Fitting a nanobody to a bacterial DUF3224 protein

The target is a bacterial protein containing a DUF3224 domain. The site is a patch of beta strands and neighboring loops, with a mix of aromatic, polar and charged side chains.

Target sequence: MSTSATGQFDTISWDEHPFGEANGGSKLARATVTNVFRGDIEGRGTLEYLMVYHDDESATFIGLEQVVGRLADREGSFVLQHSGTYRDSVATGTWTVVPGSGTGDLSGLTGEGSFEARHGQPATYTLRLTLD

Starting nanobody: EVQLVESGGGLVQPGGSLRLSCAASGGSLSIYTVGWFRQAPGKEREFVAAIVFFYEVTAYADSVKGRFTISADNSKNTAYLQMNSLKPEDTAVYYCAKGYGDDFEDWGQGTLVTVSS

The predicted pose of the binder on its target:
Amino acid sequence: MSTSATGQFDTISWDEHPFGEANGGSKLARATVTNVFRGDIEGRGTLEYLMVYHDDESATFIGLEQVVGRLADREGSFVLQHSGTYRDSVATGTWTVVPGSGTGDLSGLTGEGSFEARHGQPATYTLRLTLD
Amino acid sequence: EVQLVESGGGLVQPGGSLRLSCAASGGSLSIYTVGWFRQAPGKEREFVAAIVFFYEVTAYADSVKGRFTISADNSKNTAYLQMNSLKPEDTAVYYCAKGYGDDFEDWGQGTLVTVSS
């Protein structure tokens, strides 16, 4: 069974530490981030990002986010794999639900989606989800 | 190369308010963390407040929580520090800085705030 989930999330903490520098002046950083989800997902995400800051004021990032909460009437947790970019004051990313990561009523959850964030606004997301 | 210019310092009575500005030129602040620091005569520079510019996530030193507010205006490429309920111990040169996370690489020249009756 497939369904979609849409909504917003707010980033409520961002704890970032540089850890390296590549040739050409790029910086490497990691961040521990907390997100609050609203809409079709209601819950809290704890996210670890790894980021490359490029010398043109853009960035590339990957991460894993454990979301704990509820999808409609199903309660549990799952892990989102993030991959994305920051460019021209917009962050965009794609999500994959890590297979096998679902717990509780979300056991067997899979899916793919995306988010978009703009300065000072909640991010918007869309996921297409499948339950076994 | 991003350059930072602070403004808004001055003389104010205890209990008064000031708003500091940190305007950037030569590049956008959007990807950076912007911080305010201060240095009183004879003391080491200390952290005041920071904002992750894009997400507007903020942090404050305990000594200023509830009195100071840091904010960002992306359209003006400027960070602000609203300082309320000022005390004589807030007297210092205030610096803005930018960097990645907690690693601040570029600093302004500073603006003097004097709180005295």

All structures and outcomes here come from computer predictions, and none has been measured in an experiment. Residues are numbered sequentially along each chain, not by an antibody scheme.

In the starting complex, the nanobody's CDR1 loop sits by target Y53, E57 and Y86. CDR2 spans the target strand from T11 to W14 and the loop around H119, while CDR3 reaches target P18 and K27. Each mutant is compared with its parent, the best design so far, and every edit is on the nanobody.

We begin with I31Y+E56G. In CDR1, I31 rests against target Y53, E57, S58 and Y86, and in CDR2, E56 touches and hydrogen-bonds to target H119. The mutant scores far below the parent. It has no reliable modelled pose, so there are no new contacts to read. Tyrosine may crowd the space at 31, and glycine removes the side chain that meets H119, but either edit could be responsible.

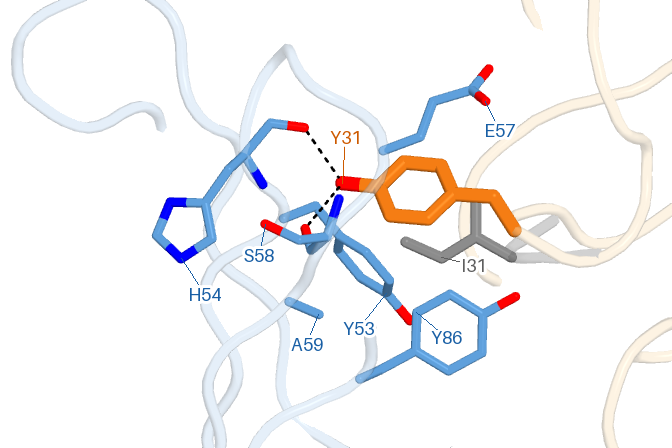
I31Y near target Y53, E57, S58 and Y86, with the old side chain in gray, the new one in orange and target residues in blue. Dashes in these pictures mark polar contacts in a single prediction; the discussion ignores those that don't recur across predictions.

G101S+D103Y changes CDR3, where G101 grazes target E16 and D103 lies against target P18. Together the edits are predicted to be strongly deleterious. Again the nanobody cannot be placed with confidence. The loop may need glycine's flexibility or lack room for a tyrosine ring.

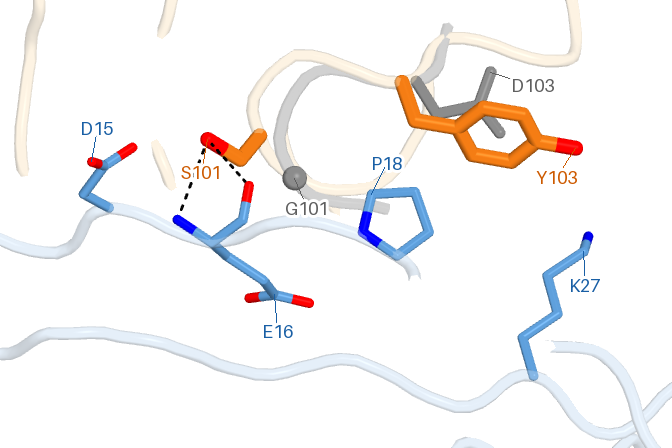
G101S+D103Y beside target D15, E16, P18 and K27.

D102E lengthens a CDR3 aspartate that hydrogen-bonds to target H17. It is predicted to destabilize the complex. Glutamate keeps both the charge and the bond to H17, so the contacts do not explain the drop.

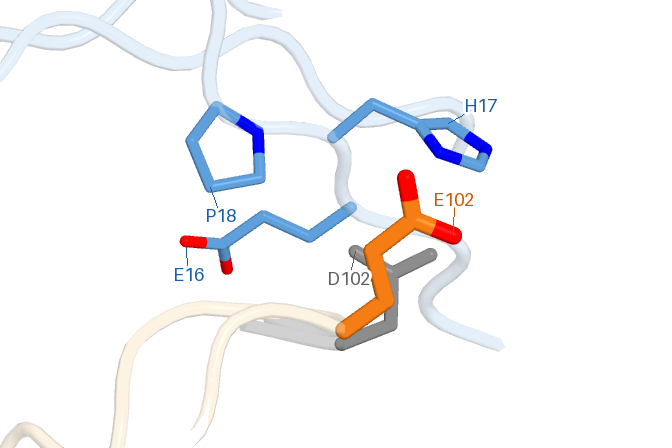
D102E with target E16, H17 and P18.

In CDR1, S30R replaces a serine that hydrogen-bonds to target Y86. This mutant scores far below the parent and yields no trustworthy pose. As the only edit, arginine accounts for the loss, perhaps because its length or positive charge fits poorly beside Y86.

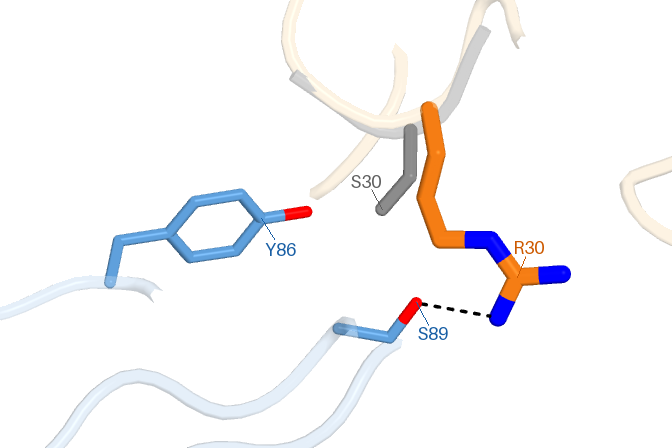
S30R next to target Y86 and S89.

G27N+Y100I edits two loops. G27 in CDR1 just brushes target E57, and Y100 in CDR3 leans on target K27 and Y53. The pair is predicted to be roughly neutral, and the parent stays. N27 touches and hydrogen-bonds to target E57, while I100 keeps the tyrosine's partners and adds target E16 and P18. Elsewhere, nanobody I31 loses target S58 and nanobody F54 loses target S89, so gains and losses may cancel.

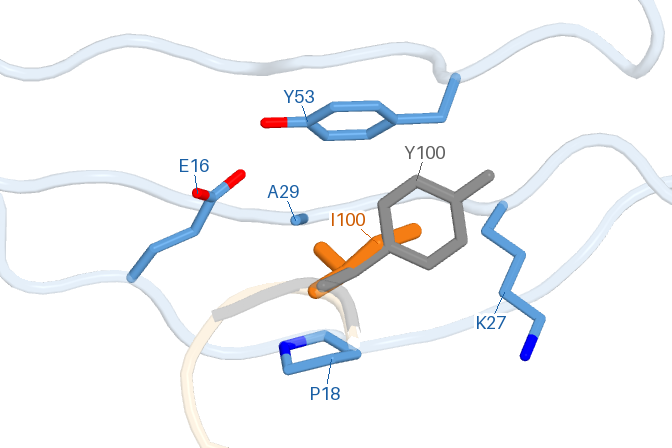
Y100I among target E16, P18, K27 and Y53.

D103N swaps the CDR3 aspartate lying against target P18 for its uncharged counterpart. The edit is predicted to be deleterious. Asparagine still touches P18, leaving no explanation in the contacts, though the negative charge may be useful with target K27 nearby.

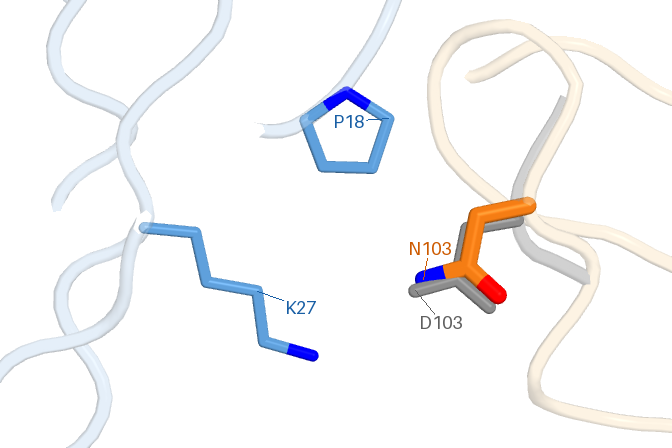
D103N near target P18 and K27.

S30D returns to the CDR1 serine bonded to target Y86. It is predicted to stabilize the complex, and this mutant becomes the parent. D30 keeps that bond, presses against Y86 and adds hydrogen bonds to target S89 and H119. Nanobody F53 also settles against H119, while nanobody I31 loses target S58. A short carboxylate can accept hydrogen bonds from several directions, which may be why it suits these polar neighbors better than serine or the long, positive arginine.

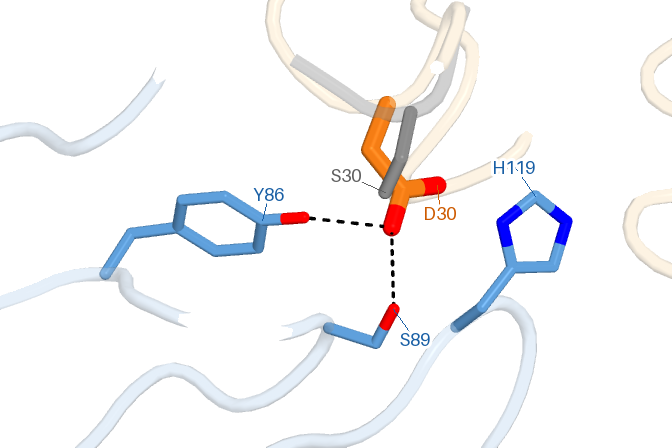
S30D with target Y86, S89 and H119.

I31L+Y55F makes two conservative swaps. I31 in CDR1 now touches target Y53, E57 and Y86, and Y55 in CDR2 lies on target T11 and W14. The mutant scores above the parent, and both edits are carried forward. L31 stays against Y53 and Y86 but trades E57 for S58, while F55 keeps the same partners. Leucine's branching may fit the target tyrosines better, or position 55 may do better without a hydroxyl. This mutant cannot separate the two.

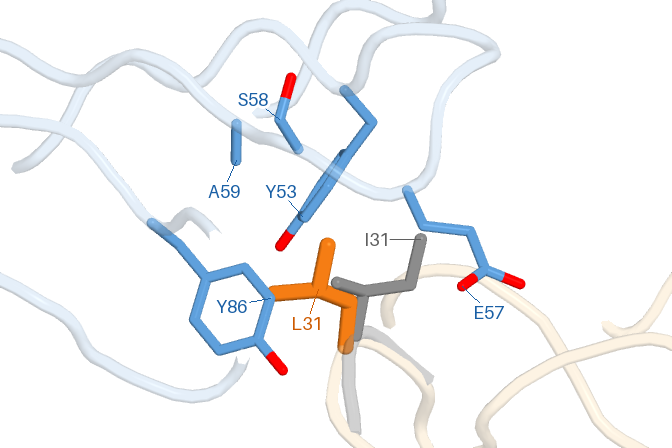
I31L among target Y53, E57, S58 and Y86.

Next comes V57I+Y100L. V57 in CDR2 runs along target T11, I12 and S13, and Y100 in CDR3 contacts target K27 and Y53. The combination is predicted to be beneficial and becomes the parent. I57 covers the same stretch of strand, and L100 adds target E16 and P18 to the tyrosine's contacts. Meanwhile nanobody L31 loses target S58, nanobody F54 loses target A91, and nanobody D102 gives up a backbone hydrogen bond to target E16. A closer nonpolar fit is a plausible reason for the gain. However, I100 reaches the same residues in a neutral mutant, so leucine's new contacts cannot simply take the credit.

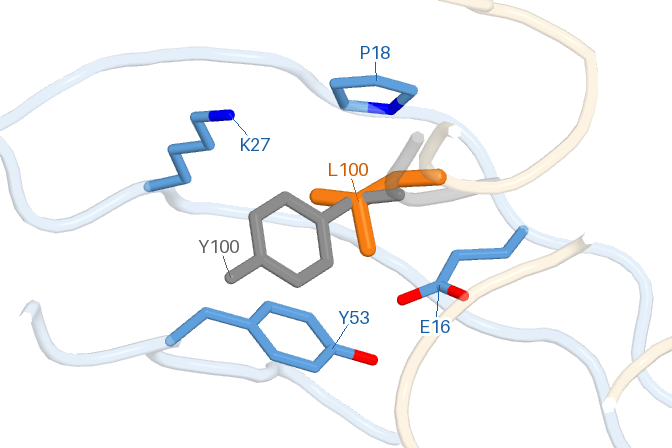
Y100L surrounded by target E16, P18, K27 and Y53.

G27V+F55I alters the CDR1 glycine that skims target E57 and the CDR2 ring on target T11 and W14. It scores below the parent. V27 still hardly reaches E57, and I55 keeps both partners. Nanobody L31 and F54 even regain target E57 and A91, respectively, so the contacts offer no clear cause. A flat ring may cover tryptophan better than isoleucine does, or valine may constrain CDR1.

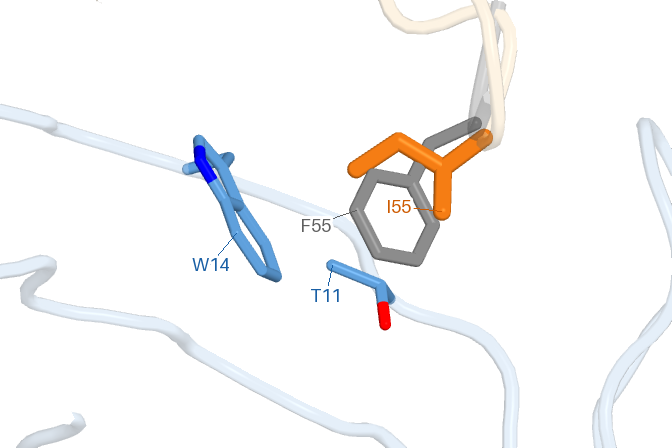
F55I beside target T11 and W14.

F53D+F54M replaces adjacent CDR2 rings. F53 touches target H119 and makes a backbone hydrogen bond to it. F54 nestles among target Y86, A117, R118 and H119, with its backbone bonded to that of target G120. The edits are predicted to destabilize the complex severely. Both backbone bonds survive and D53 adds a bond to H119, but M54 does not reach Y86. Nanobody V52 loses target W14 and nanobody E56 lets go of H119, although nanobody Y32 picks up target Y53. One or both rings probably help seat the whole loop.

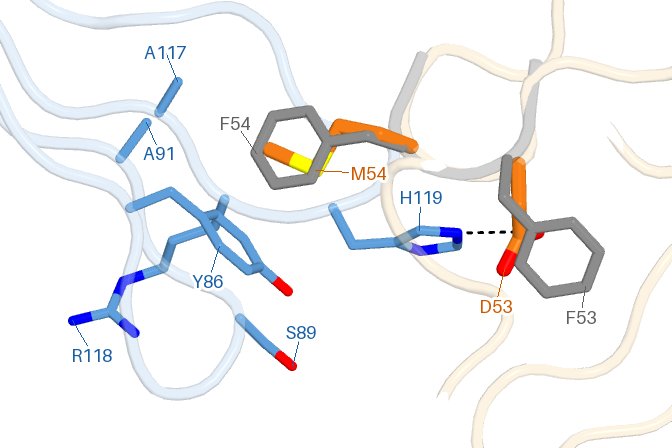
F53D+F54M near target Y86, A117, R118 and H119.

I57Y puts an aromatic ring where the CDR2 isoleucine meets target T11, I12 and S13. The result scores far below the parent. Y57 retains I12 and S13 but loses T11, suggesting that this strand accommodates compact, branched side chains better than a long ring.

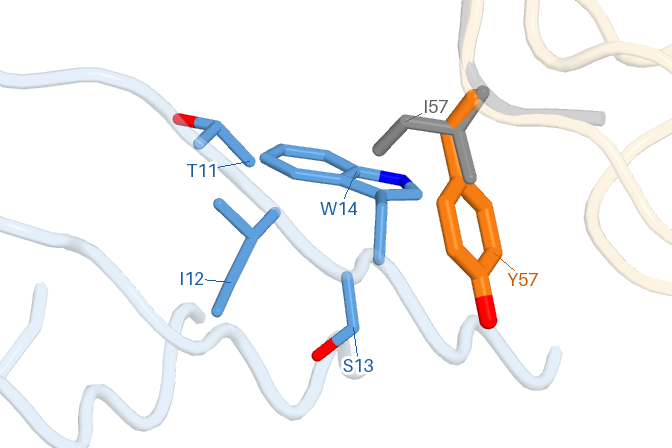
I57Y along target T11, I12, S13 and W14.

F53P+D103L changes the CDR2 phenylalanine that touches and bonds to target H119, along with the CDR3 aspartate on target P18. These edits are predicted to be highly deleterious. L103 still contacts P18, but P53 loses the backbone bond and scarcely meets H119. Nanobody E56 loses its bond to H119, and nanobody V52 and D30 no longer rest against target W14 and Y86, respectively. Added bonds from nanobody D30 and N74 to target S89, and a contact from nanobody Y32 to target Y53, do not compensate. Proline is rigid and lacks a backbone NH, so it may distort CDR2, though the lost charge at 103 could also contribute.

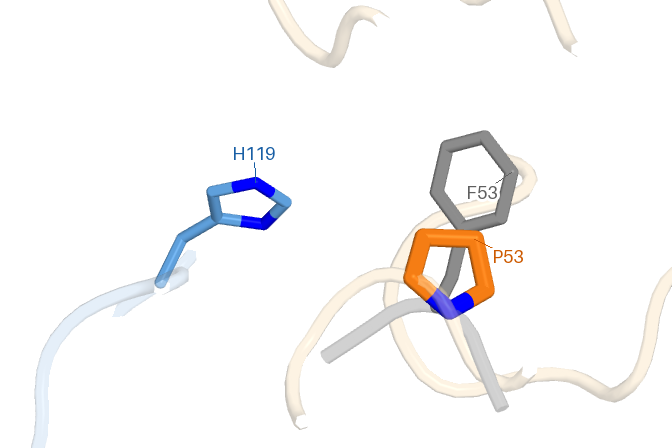
F53P next to target H119.

F55Y+I57V restores two starting residues in CDR2, where F55 contacts target T11 and W14 and I57 contacts target T11, I12 and S13. The reversal is predicted to be deleterious. Both positions keep their partners, while nanobody F54 regains target A91 and nanobody L100 loses target E16. The result supports F55 and I57 as a pair, perhaps for their fuller nonpolar coverage of the strand, without showing which matters more.

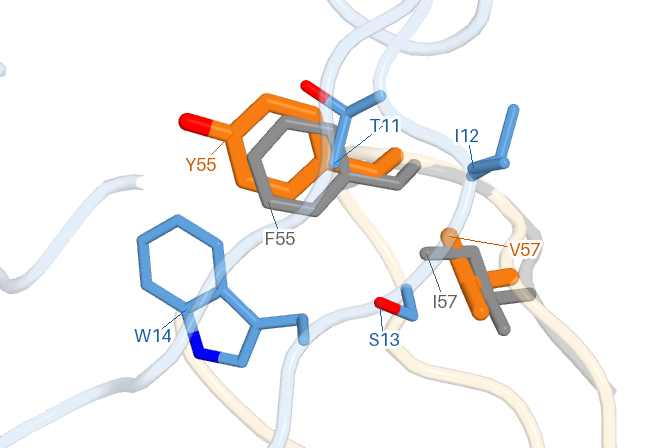
F55Y+I57V with target T11, I12, S13 and W14.

D30S+E105A removes two negative charges. D30 in CDR1 lies against target Y86 and hydrogen-bonds to it and to target H119, while E105 in CDR3 forms a salt bridge with target K27. The mutant scores below the parent. S30 only grazes Y86, and A105 makes no lasting contact with the target. Either loss could account for the decline.

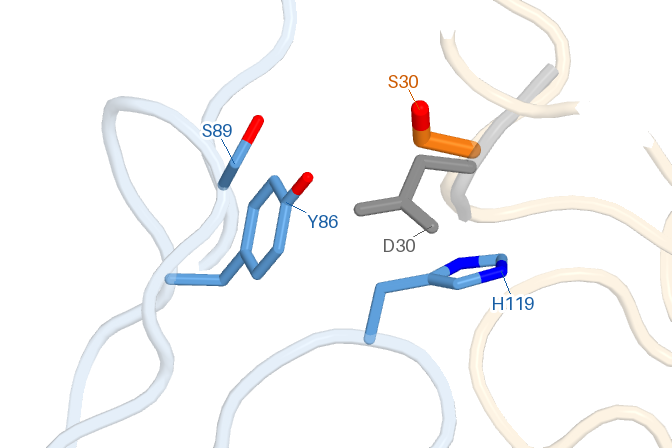
D30S near target Y86, S89 and H119.

The best design overall is therefore S30D+I31L+Y55F+V57I+Y100L. It scores far above the starting nanobody, and its interface is predicted with confidence.

Final nanobody: EVQLVESGGGLVQPGGSLRLSCAASGGSLDLYTVGWFRQAPGKEREFVAAIVFFFEITAYADSVKGRFTISADNSKNTAYLQMNSLKPEDTAVYYCAKGLGDDFEDWGQGTLVTVSS

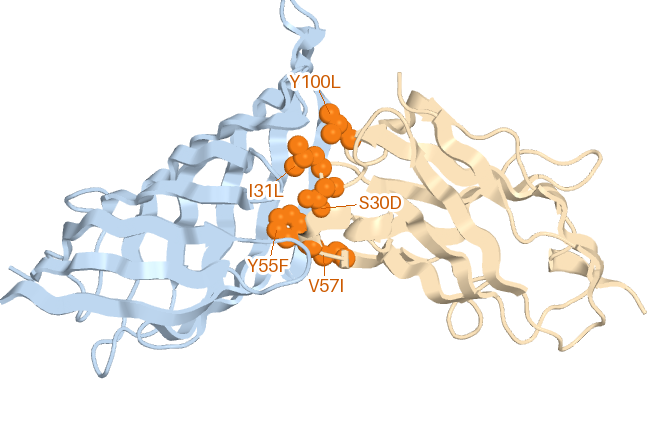
The whole final complex, with the target in pale blue, the nanobody in pale orange and side chains that differ from the start as orange spheres.

Against this target, the predictions favor a largely nonpolar CDR2. Nanobody F53 and F54 meet the target's H119 loop with rings and backbone hydrogen bonds, supported by the polar E56, while nanobody F55 and I57 cover the target strand from T11 to W14. In CDR1 they favor a short acidic residue at 30, facing target Y86 and H119, which is the one gain traced to a single edit. Leucines at nanobody 31 and 100 suit the surfaces around target Y53, though each arrives with another edit. In CDR3 they favor keeping aspartates at 102 and 103, and probably the glutamate at 105 that pairs with target K27.

The predictions argue most clearly against arginine at nanobody position 30 and tyrosine at 57. On the less direct evidence of paired edits, they also discourage tyrosine at 31 or 103 and replacing the CDR2 phenylalanines.